# Side-chain changes in a nanobody against a clostridial nuclease-domain protein

The surface covered by the binder lay mostly near the C-terminus of the target sequence, where a helix ran into an extended loop beside a β-strand. The target was a Phage-Barnase-EndoU-ColicinE5/D-RelE like nuclease 3 domain-containing protein from Clostridia, possibly one domain of it, and the binder was a 120-residue nanobody. All structures and effects on binding described here came from computation, not experiment.

Target sequence: MESRFCTYKRVGYLRRKIASELGIGFTGVIYASPGVLKHIIKRHGKQLDKKTRDGILDRMKKILEEPDYIGIYKNEQGQTAVEFIKTMYTNLLLGVEVDEENEYIYVTTMYPITDKKIANRIYSGKLIEMKSIK

Starting nanobody: QVQLVESGGGLVQAGGSLRLSCAASGSTLLFNAMGWYRQAPGKQREVVATSFLRDLTLYADSVKGRFTISRDNDKNTVDLQMNNLKPEDTADYYCRAFYRRLGKPGYDYWGQGTQVTVSS

Folding the sequences together gives this model.
């Protein structure tokens, strides 16, 4: 398991406070593959400012270290997905998938999200503010 | 029982100002959102302004720059400062508080409404 990730970058850590709030039974390192970096640039690069495109790994680390909102859902494949949002001069959503069987966590996407979409996700129960977590 | 108690409505001349206040009593809940809605006669209720916990605020386009929402989480109050009022701002104004945890039902609380009339 560890050796398959030697080319992956460690971008964060799912801390116990967040794992507990989301109902995830383990903590661990969050990885970003070279492929996901290329995917994000290809799909969302025009929506990202130059600083974010040039420092994509550093941006991921910043989002994961101090997120402003978190959320959890099951994707169409039935896998646990977690969203982290940080508000700065623009709001960035970082998506990860949680493989509970293998205790493996990896980045799947990153893109800008509007204030209105954040609000809608709070109302629907898809997101919660980190400030409301004890 | 959570109760929203509203105050500050009334009659004002166009160009004037009013401050609406809303206090949530009967609870120590930290609401995810507190805000103001309005309904003019014959129209649907619409959002005016909402304050979320992370200082996220949303305003209706028609009130941006004229209205300011503010919130005090310790007192569980939300205020709406309404400046440069226009006749089209005439409506019943309702306070709303919303509470939700991840994966749990959401709870909405509404005030009784306070009427604002802006005369020309």
């Amino acid at each position: 398991m560890e050796s398959r990730f030697c080319t992956y970058k460690r971008v964060g850590y799912l801390r116990r406070k967040i794992a507990s709030e989301l109902g995830i039974g383990f903590t661990g390192v969050i990885y970003a593959s070279p492929g996901v970096l290329k995917h994000i640039i290809k799909r969302h690069g025009k929506q990202l400012d130059k600083k974010t495109r040039d420092g994509i790994l550093d941006r991921m680390k910043k989002i994961l270290e101090e997120p402003d909102y978190i959320g959890i859902y099951k994707n169409e494949q039935g896998q646990t997905a977690v969203e982290f949002i940080k508000t700065m001069y623009t709001n960035l959503l970082l998506g990860v998938e949680v493989d509970e069987e293998n205790e493996y966590i990896y980045v799947t996407t990153m893109y800008p999200i509007t204030d209105k979409k954040i609000a809608n996700r709070i109302y629907s129960g898809k997101l919660i503010e980190m400030k409301s977590i004890k | 029982q959570v109760q929203l108690v509203e105050s500050g409505g009334g009659l004002v001349q166009a160009g004037g100002s009013l401050r609406l206040s809303c206090a949530a009593s009967g609870s120590t809940l930290l609401f995810n959102a507190m805000g103001w809605y309005r309904q003019a006669p014959g129209k649907q209720r619409e959002v005016v302004a909402t304050s979320f916990l992370r200082d996220l605020t949303l305003y209706a386009d028609s009130v941006k720059g004229r209205f300011t929402i503010s919130r005090d989480n310790d007192k569980n109050t939300v205020d709406l400062q309404m400046n440069n009022l226009k006749p089209e701002d005439t409506a019943d104004y309702y306070c709303r508080a919303f509470y939700r945890r991840l994966g749990k039902p959401g709870y909405d609380y509404w005030g009784q409404g306070t009427q604002v009339t802006v005369s020309s």

Residues were numbered sequentially along each chain, without an antibody numbering scheme. Initially, the binder's CDR2 loop lay against the target helix from Asp115 to Tyr123 and reached strand residues Asp68 and Tyr69. CDR3 followed the target from Tyr123 to Ile128, while CDR1 met Tyr123 and Glu129. Each trial was made on, and compared with, the best design so far, called the parent.

## Trial 1: Leu53→Asp + Leu102→Gln

Leu53→Asp + Leu102→Gln was computed to be strongly unfavorable. In the parent, Leu53 of CDR2 rested on the target's Glu129 and Ser132, and Leu102 of CDR3 on its Leu127 and Ile128. The variant could not be placed reliably. A carboxylate beside Glu129 or an amide on a hydrophobic patch could each have been responsible.

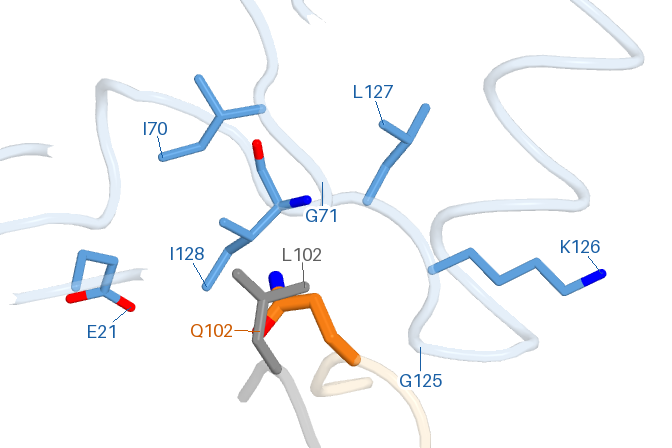
Leu102→Gln laid onto the parent's pose near target Leu127 and Ile128, with the old side chain gray, the new one orange and target residues blue. Each close-up shows one of several predicted models, with close polar atoms joined by dashes; some don't hold up in repeat predictions, and the text doesn't count them.

## Trial 2: Leu56→Phe

Alone, Leu56→Phe was computed to be highly unfavorable. The CDR2 leucine had lain against Asp115 of the target helix, whereas phenylalanine left the binding mode uncertain. Both are hydrophobic, so the rigid, bulkier ring was the likely difficulty.

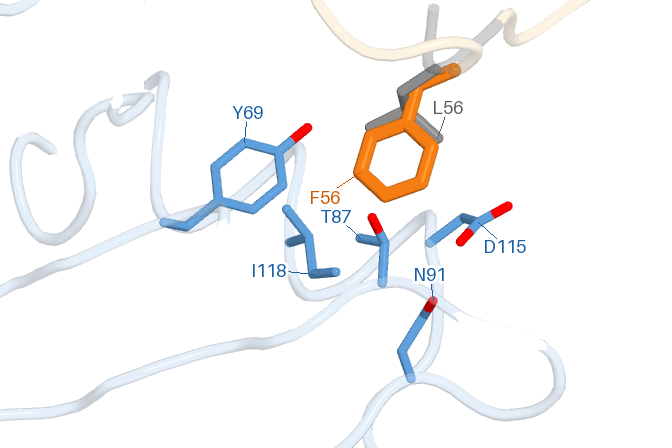
Leu56→Phe among target Tyr69, Asp115 and Ile118.

## Trial 3: Gly103→Asn

The CDR3 change Gly103→Asn was computed to be favorable and entered the parent. Glycine had only grazed the target's Gly125, but asparagine formed a backbone-to-backbone hydrogen bond with it. The binder's Leu102 also gained contact with Lys126, while its Leu58 lost Lys116. Because the new bond did not involve the side chain, replacing a flexible glycine may have helped by steadying the loop.

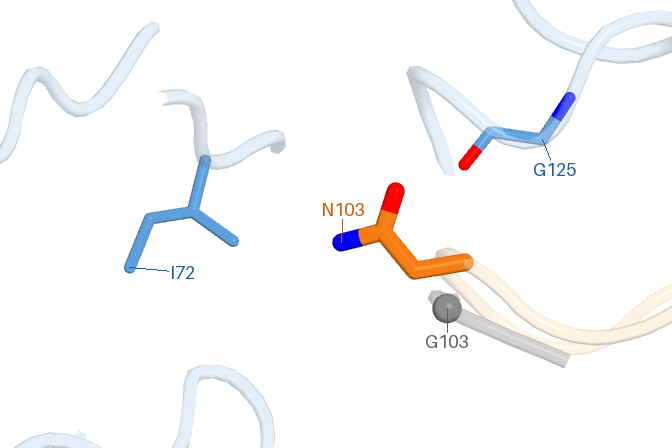
Gly103→Asn beside target Ile72 and Gly125.

## Trial 4: Leu53→Thr + Leu58→Trp

Together, Leu53→Thr + Leu58→Trp proved very unfavorable in the computation. Leu53 had covered the target's Glu129 and Ser132, and Leu58, also in CDR2, had brushed Asp115 and Ala119. No dependable complex emerged. Threonine may have offered too little nonpolar surface, or tryptophan too much bulk against the helix.

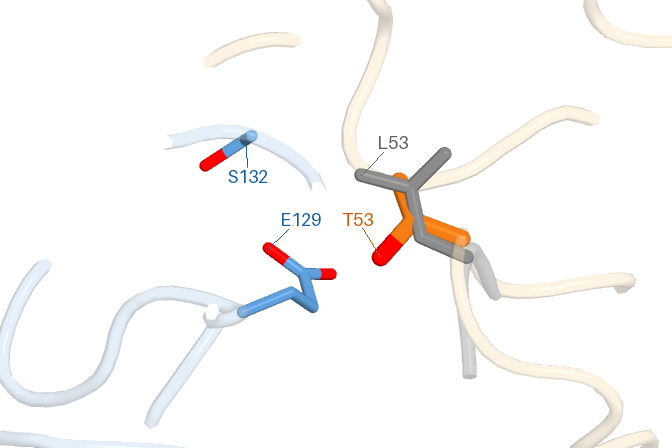
Leu53→Thr superimposed on the parent's pose, with target Glu129 and Ser132.

## Trial 5: Leu56→Met + Leu58→Ile

Leu56→Met + Leu58→Ile was computed to be favorable, and both changes were carried forward. Met56 kept the leucine's contacts with the target's Asp115 and Ile118 and added Ala119. Ile58 settled against Asp115 and Lys116, where leucine had made only glancing contact with the helix, although the binder's Leu53 lost Ser132. A flexible methionine and a differently branched neighbor apparently fitted the helix more closely, but their contributions could not be separated.

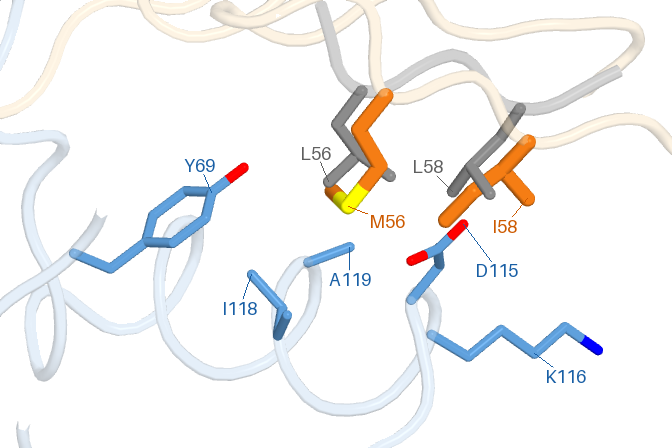
Leu56→Met + Leu58→Ile along target Asp115, Lys116, Ile118 and Ala119.

## Trial 6: Ala33→Leu + Arg101→Gln

The computed effect of Ala33→Leu + Arg101→Gln was severely unfavorable. Ala33 of CDR1 had sat against the target's Tyr123, yet the larger leucine found no lasting contact. Arg101 of CDR3 had leaned on Ile128 and hydrogen-bonded to Ser132, including its backbone, whereas glutamine merely skimmed Ile128. The binder's Phe52 also lost Tyr123 and its Ile58 lost Asp115, though Leu53 regained Ser132. Crowding near Tyr123 and the loss of arginine's reach were both plausible causes.

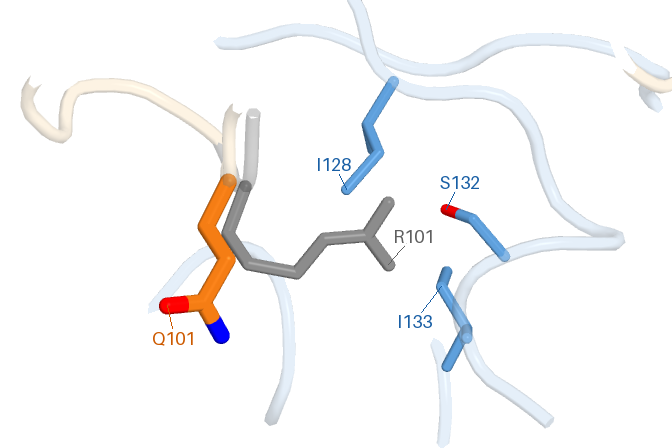
Arg101→Gln near target Ile128, Ser132 and Ile133.

## Trial 7: Phe52→Val

Phe52→Val was computed to be markedly unfavorable. This CDR2 ring had spanned the target's Ala119, Ile122 and Tyr123, a largely hydrophobic face of the helix. With valine, no convincing pose was found, suggesting that a small side chain could not cover the patch despite being nonpolar.

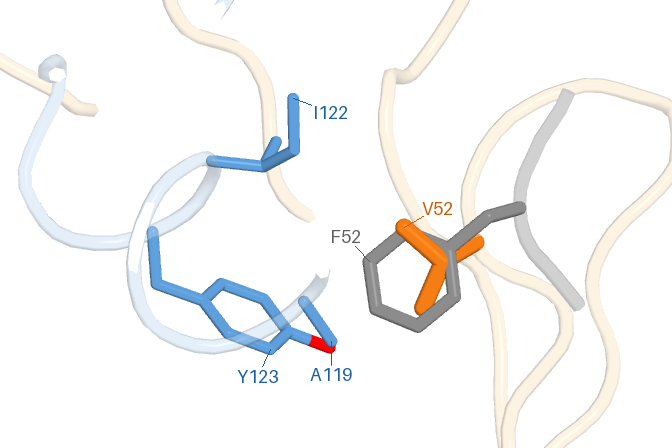
Phe52→Val facing target Ala119, Ile122 and Tyr123.

## Trial 8: Ile58→Phe + Asn103→Thr

For Ile58→Phe + Asn103→Thr, the computed outcome was strongly unfavorable. The parent's Ile58 lay on the target's Asp115 and Lys116, and its Asn103 made the backbone bond to Gly125. The variant had no well-defined placement. As in trial 4, an aromatic residue at position 58 may have been too large, but β-branched threonine could also have disturbed the CDR3 backbone.

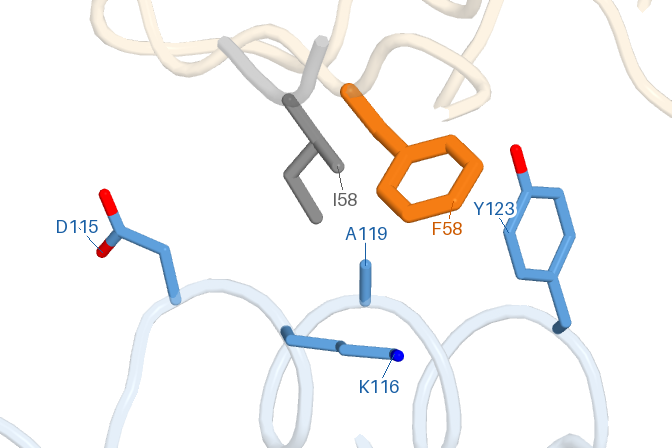
Ile58→Phe with target Asp115, Lys116, Ala119 and Tyr123.

## Trial 9: Arg54→Asn + Gly106→Ala

Arg54→Asn + Gly106→Ala was computed to be favorable, and the pair joined the parent. In CDR2, Arg54 had formed a salt bridge with the target's Asp68. The shorter asparagine instead hydrogen-bonded to the backbone of Asp68 and lay against Tyr69. Elsewhere, the binder's Asn32 gained packing on Glu129, and its Arg100 a hydrogen bond to the Ser124 backbone.

Position 106 in CDR3 had no persistent target contact before or after, so any effect of alanine was presumably indirect. Neither change was tested alone, but the salt bridge was evidently dispensable in this combination.

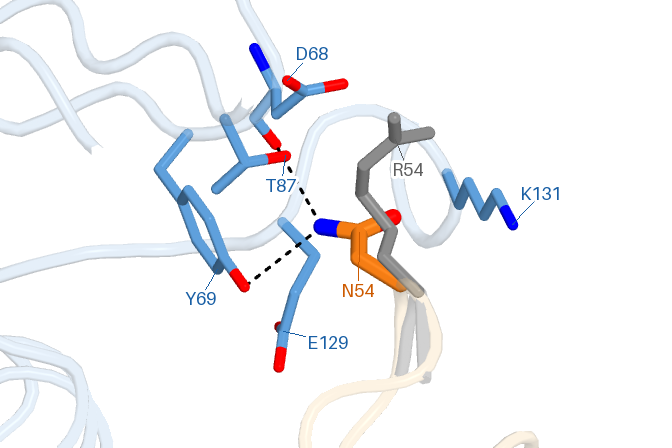
Arg54→Asn near target Asp68, Tyr69 and Glu129.

## Trial 10: Asn54→Asp + Arg100→Thr

The pair Asn54→Asp + Arg100→Thr was computed to be very unfavorable, leaving no trustworthy pose. Aspartate lacked the amide donor of Asn54 and would have brought negative charge toward the target's Asp68. Arg100 of CDR3 had hydrogen-bonded to the backbones of Tyr123 and Ser124 and lain along Ser124 and Gly125, which threonine was probably too short to reproduce. Either change might have sufficed.

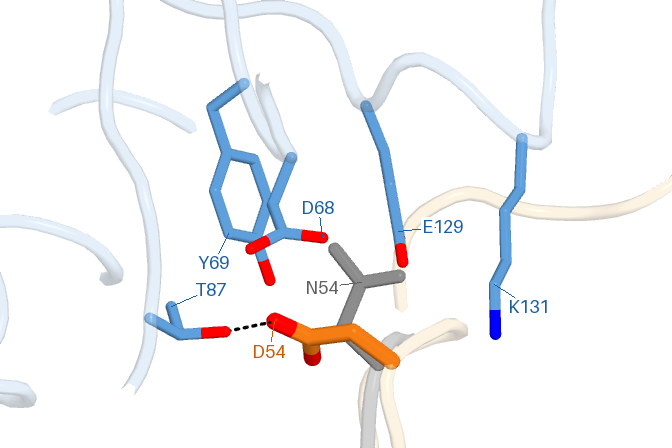
Asn54→Asp with target Asp68, Tyr69, Glu129 and Lys131.

## Trial 11: Arg101→Leu

By itself, Arg101→Leu was computed to be strongly unfavorable. In this parent, the arginine formed a salt bridge with the target's Glu21 as well as hydrogen bonds to Ser132. Leucine could make neither interaction and hardly reached Ile128. Consistent with the glutamine in trial 6, the position appeared to need a long, positively charged side chain.

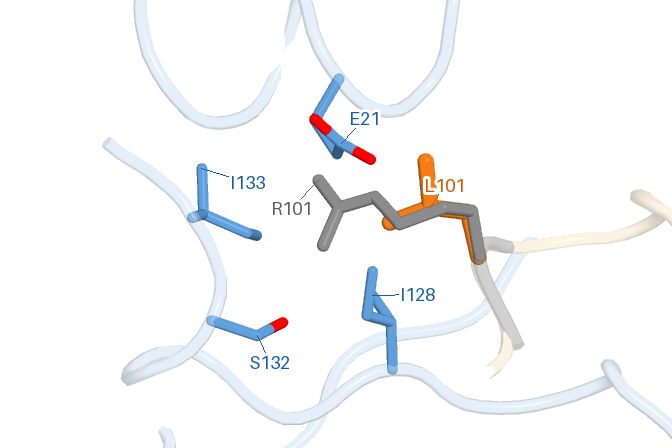
Arg101→Leu among target Glu21, Ile128 and Ser132.

## Trial 12: Phe98→Val

Phe98→Val was computed to be unfavorable, though less so than the preceding change. Both residues at this CDR3 position touched the target's Tyr123. The binder's Arg100 gained a hydrogen bond to the Ile122 backbone, but Asn32 lost contact with Ile122 and Arg101 lost its Glu21 salt bridge. The larger ring may have covered Tyr123 better and supported the neighboring loops.

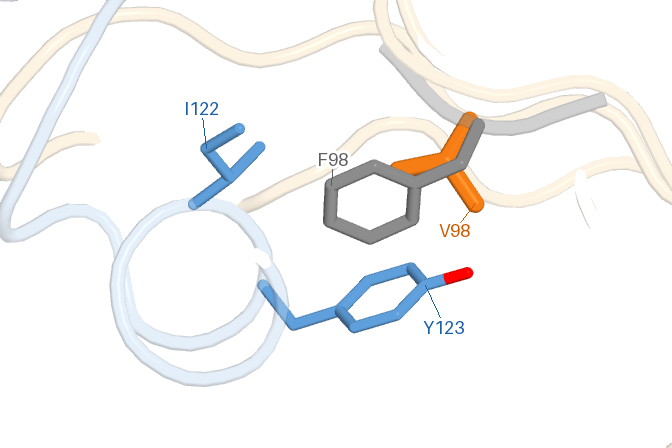
Phe98→Val beside target Ile122 and Tyr123.

## Trial 13: Phe98→Tyr + Leu102→Phe

Computation rated Phe98→Tyr + Leu102→Phe as highly unfavorable. Tyr98 stayed on the target's Tyr123 and added a hydrogen bond to its backbone. Phe102 kept Ile128 but exchanged Lys126 and Leu127 for Leu22 and Ile72, while the binder's Arg100 lost its packing and hydrogen bond with Ser124. One or both changes may have shifted CDR3 along the target loop, at a cost that the new contacts did not repay.

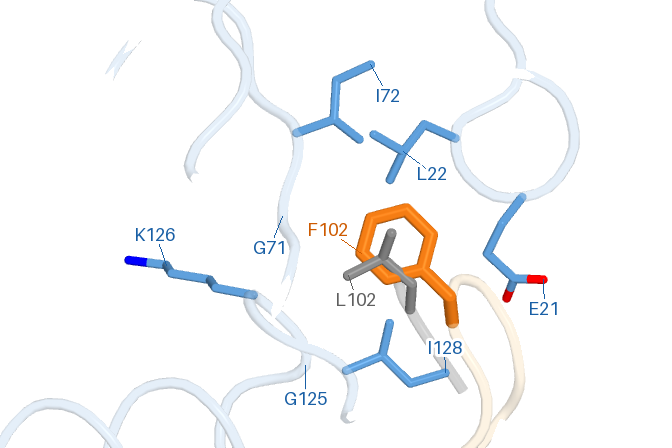
Leu102→Phe among target Leu22, Ile72, Lys126 and Ile128.

## Trial 14: Arg101→Lys + Leu102→Ile

Arg101→Lys + Leu102→Ile was computed to be roughly neutral, so the parent was retained. Lysine preserved the salt bridge to the target's Glu21 but not the hydrogen bonds to Ser132. Isoleucine kept Lys126, Leu127 and Ile128 and added Leu22. The binder's Leu53 regained Ser132, and its Asn32 lost packing on Glu129. Positive charge at position 101 thus seemed to matter more than the bonds to Ser132, although isoleucine may have offset a loss.

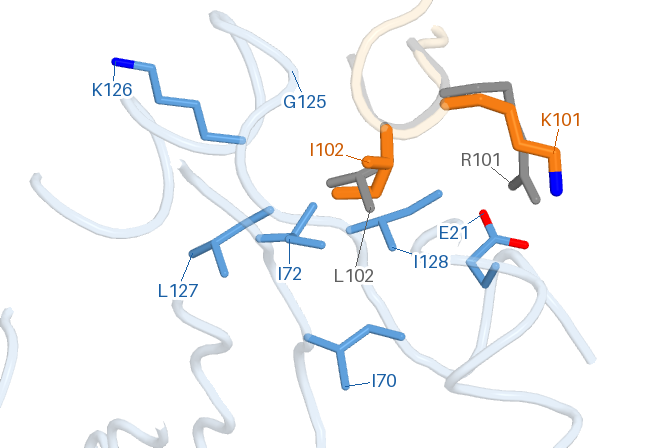
Arg101→Lys + Leu102→Ile with target Glu21, Lys126, Leu127 and Ile128.

## Trial 15: Met56→Asn

Met56→Asn was computed to be severely unfavorable. Methionine had extended over the target's Asp115, Ile118 and Ala119, and the asparagine variant could not be positioned with any certainty. A short, polar amide was probably a poor partner for the nonpolar Ile118 and Ala119.

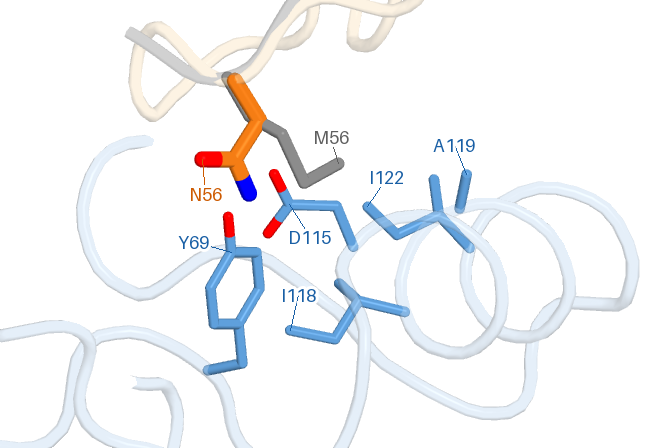
Met56→Asn overlaid on the parent's pose near target Asp115, Ile118 and Ala119.

## Trial 16: Phe52→Asp + Leu102→Gln

In combination, Phe52→Asp + Leu102→Gln was computed to be strongly unfavorable and yielded no reliable complex. Phe52 had covered the target's Ala119, Ile122 and Tyr123, and Leu102 its Lys126, Leu127 and Ile128. Polar groups on these largely hydrophobic patches would be costly to bury. Trial 7 suggested that losing the ring could be enough, so the glutamine's share remained unknown.

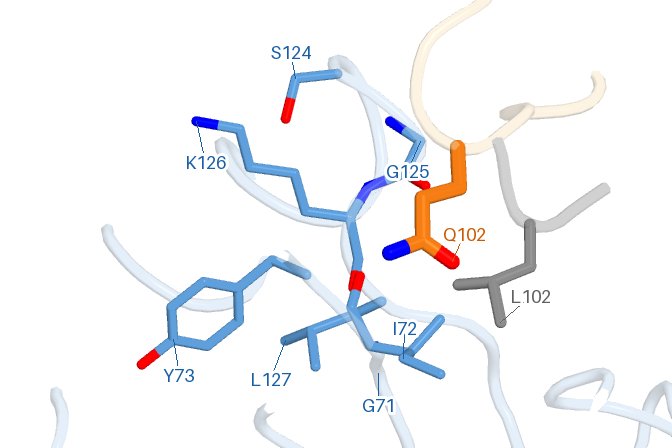
Leu102→Gln laid onto the parent's pose beside target Gly125, Lys126 and Leu127.

## The resulting design

The best design was the one from trial 9, carrying Arg54→Asn + Leu56→Met + Leu58→Ile + Gly103→Asn + Gly106→Ala. It was computed to be far more favorable than the starting nanobody, and its interface was predicted with confidence.

Final nanobody: QVQLVESGGGLVQAGGSLRLSCAASGSTLLFNAMGWYRQAPGKQREVVATSFLNDMTIYADSVKGRFTISRDNDKNTVDLQMNNLKPEDTADYYCRAFYRRLNKPAYDYWGQGTQVTVSS

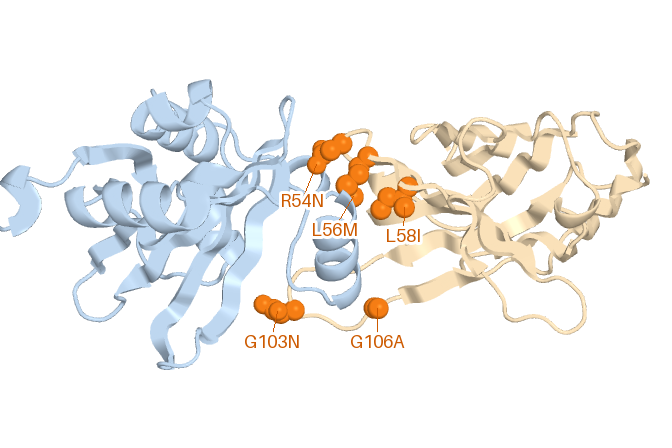
The whole final complex, with the target pale blue, the binder pale orange and the side chains that differ from the start as orange spheres.

## What the predictions favored at this surface

On the target helix, the predictions favored large hydrophobic rings at binder positions 52 and 98 around Tyr123, and a flexible nonpolar chain at 56 over Ile118 and Ala119. Along the target loop and beside Glu21, they favored a long, positive side chain at 101 and asparagine over glycine at 103, whose backbone paired with Gly125.

Other preferences rested on paired changes and were less certain. These were isoleucine at 58 against Lys116, leucine or isoleucine at 102 on Leu127 and Ile128, asparagine at 54 by the Asp68 backbone, and alanine at 106. Keeping Ala33 against Tyr123, Leu53 on Glu129 and Arg100 along the Tyr123–Gly125 stretch was also the safer choice.

The clearest things to avoid, by prediction, were shrinking either ring, placing a rigid aromatic or short polar residue at 56, and removing the charge at 101. Aromatics at 58 or 102, glutamine at 102, and aspartate at 52, 53 or 54 appeared only in pairs computed to be strongly unfavorable, and so remained suspect.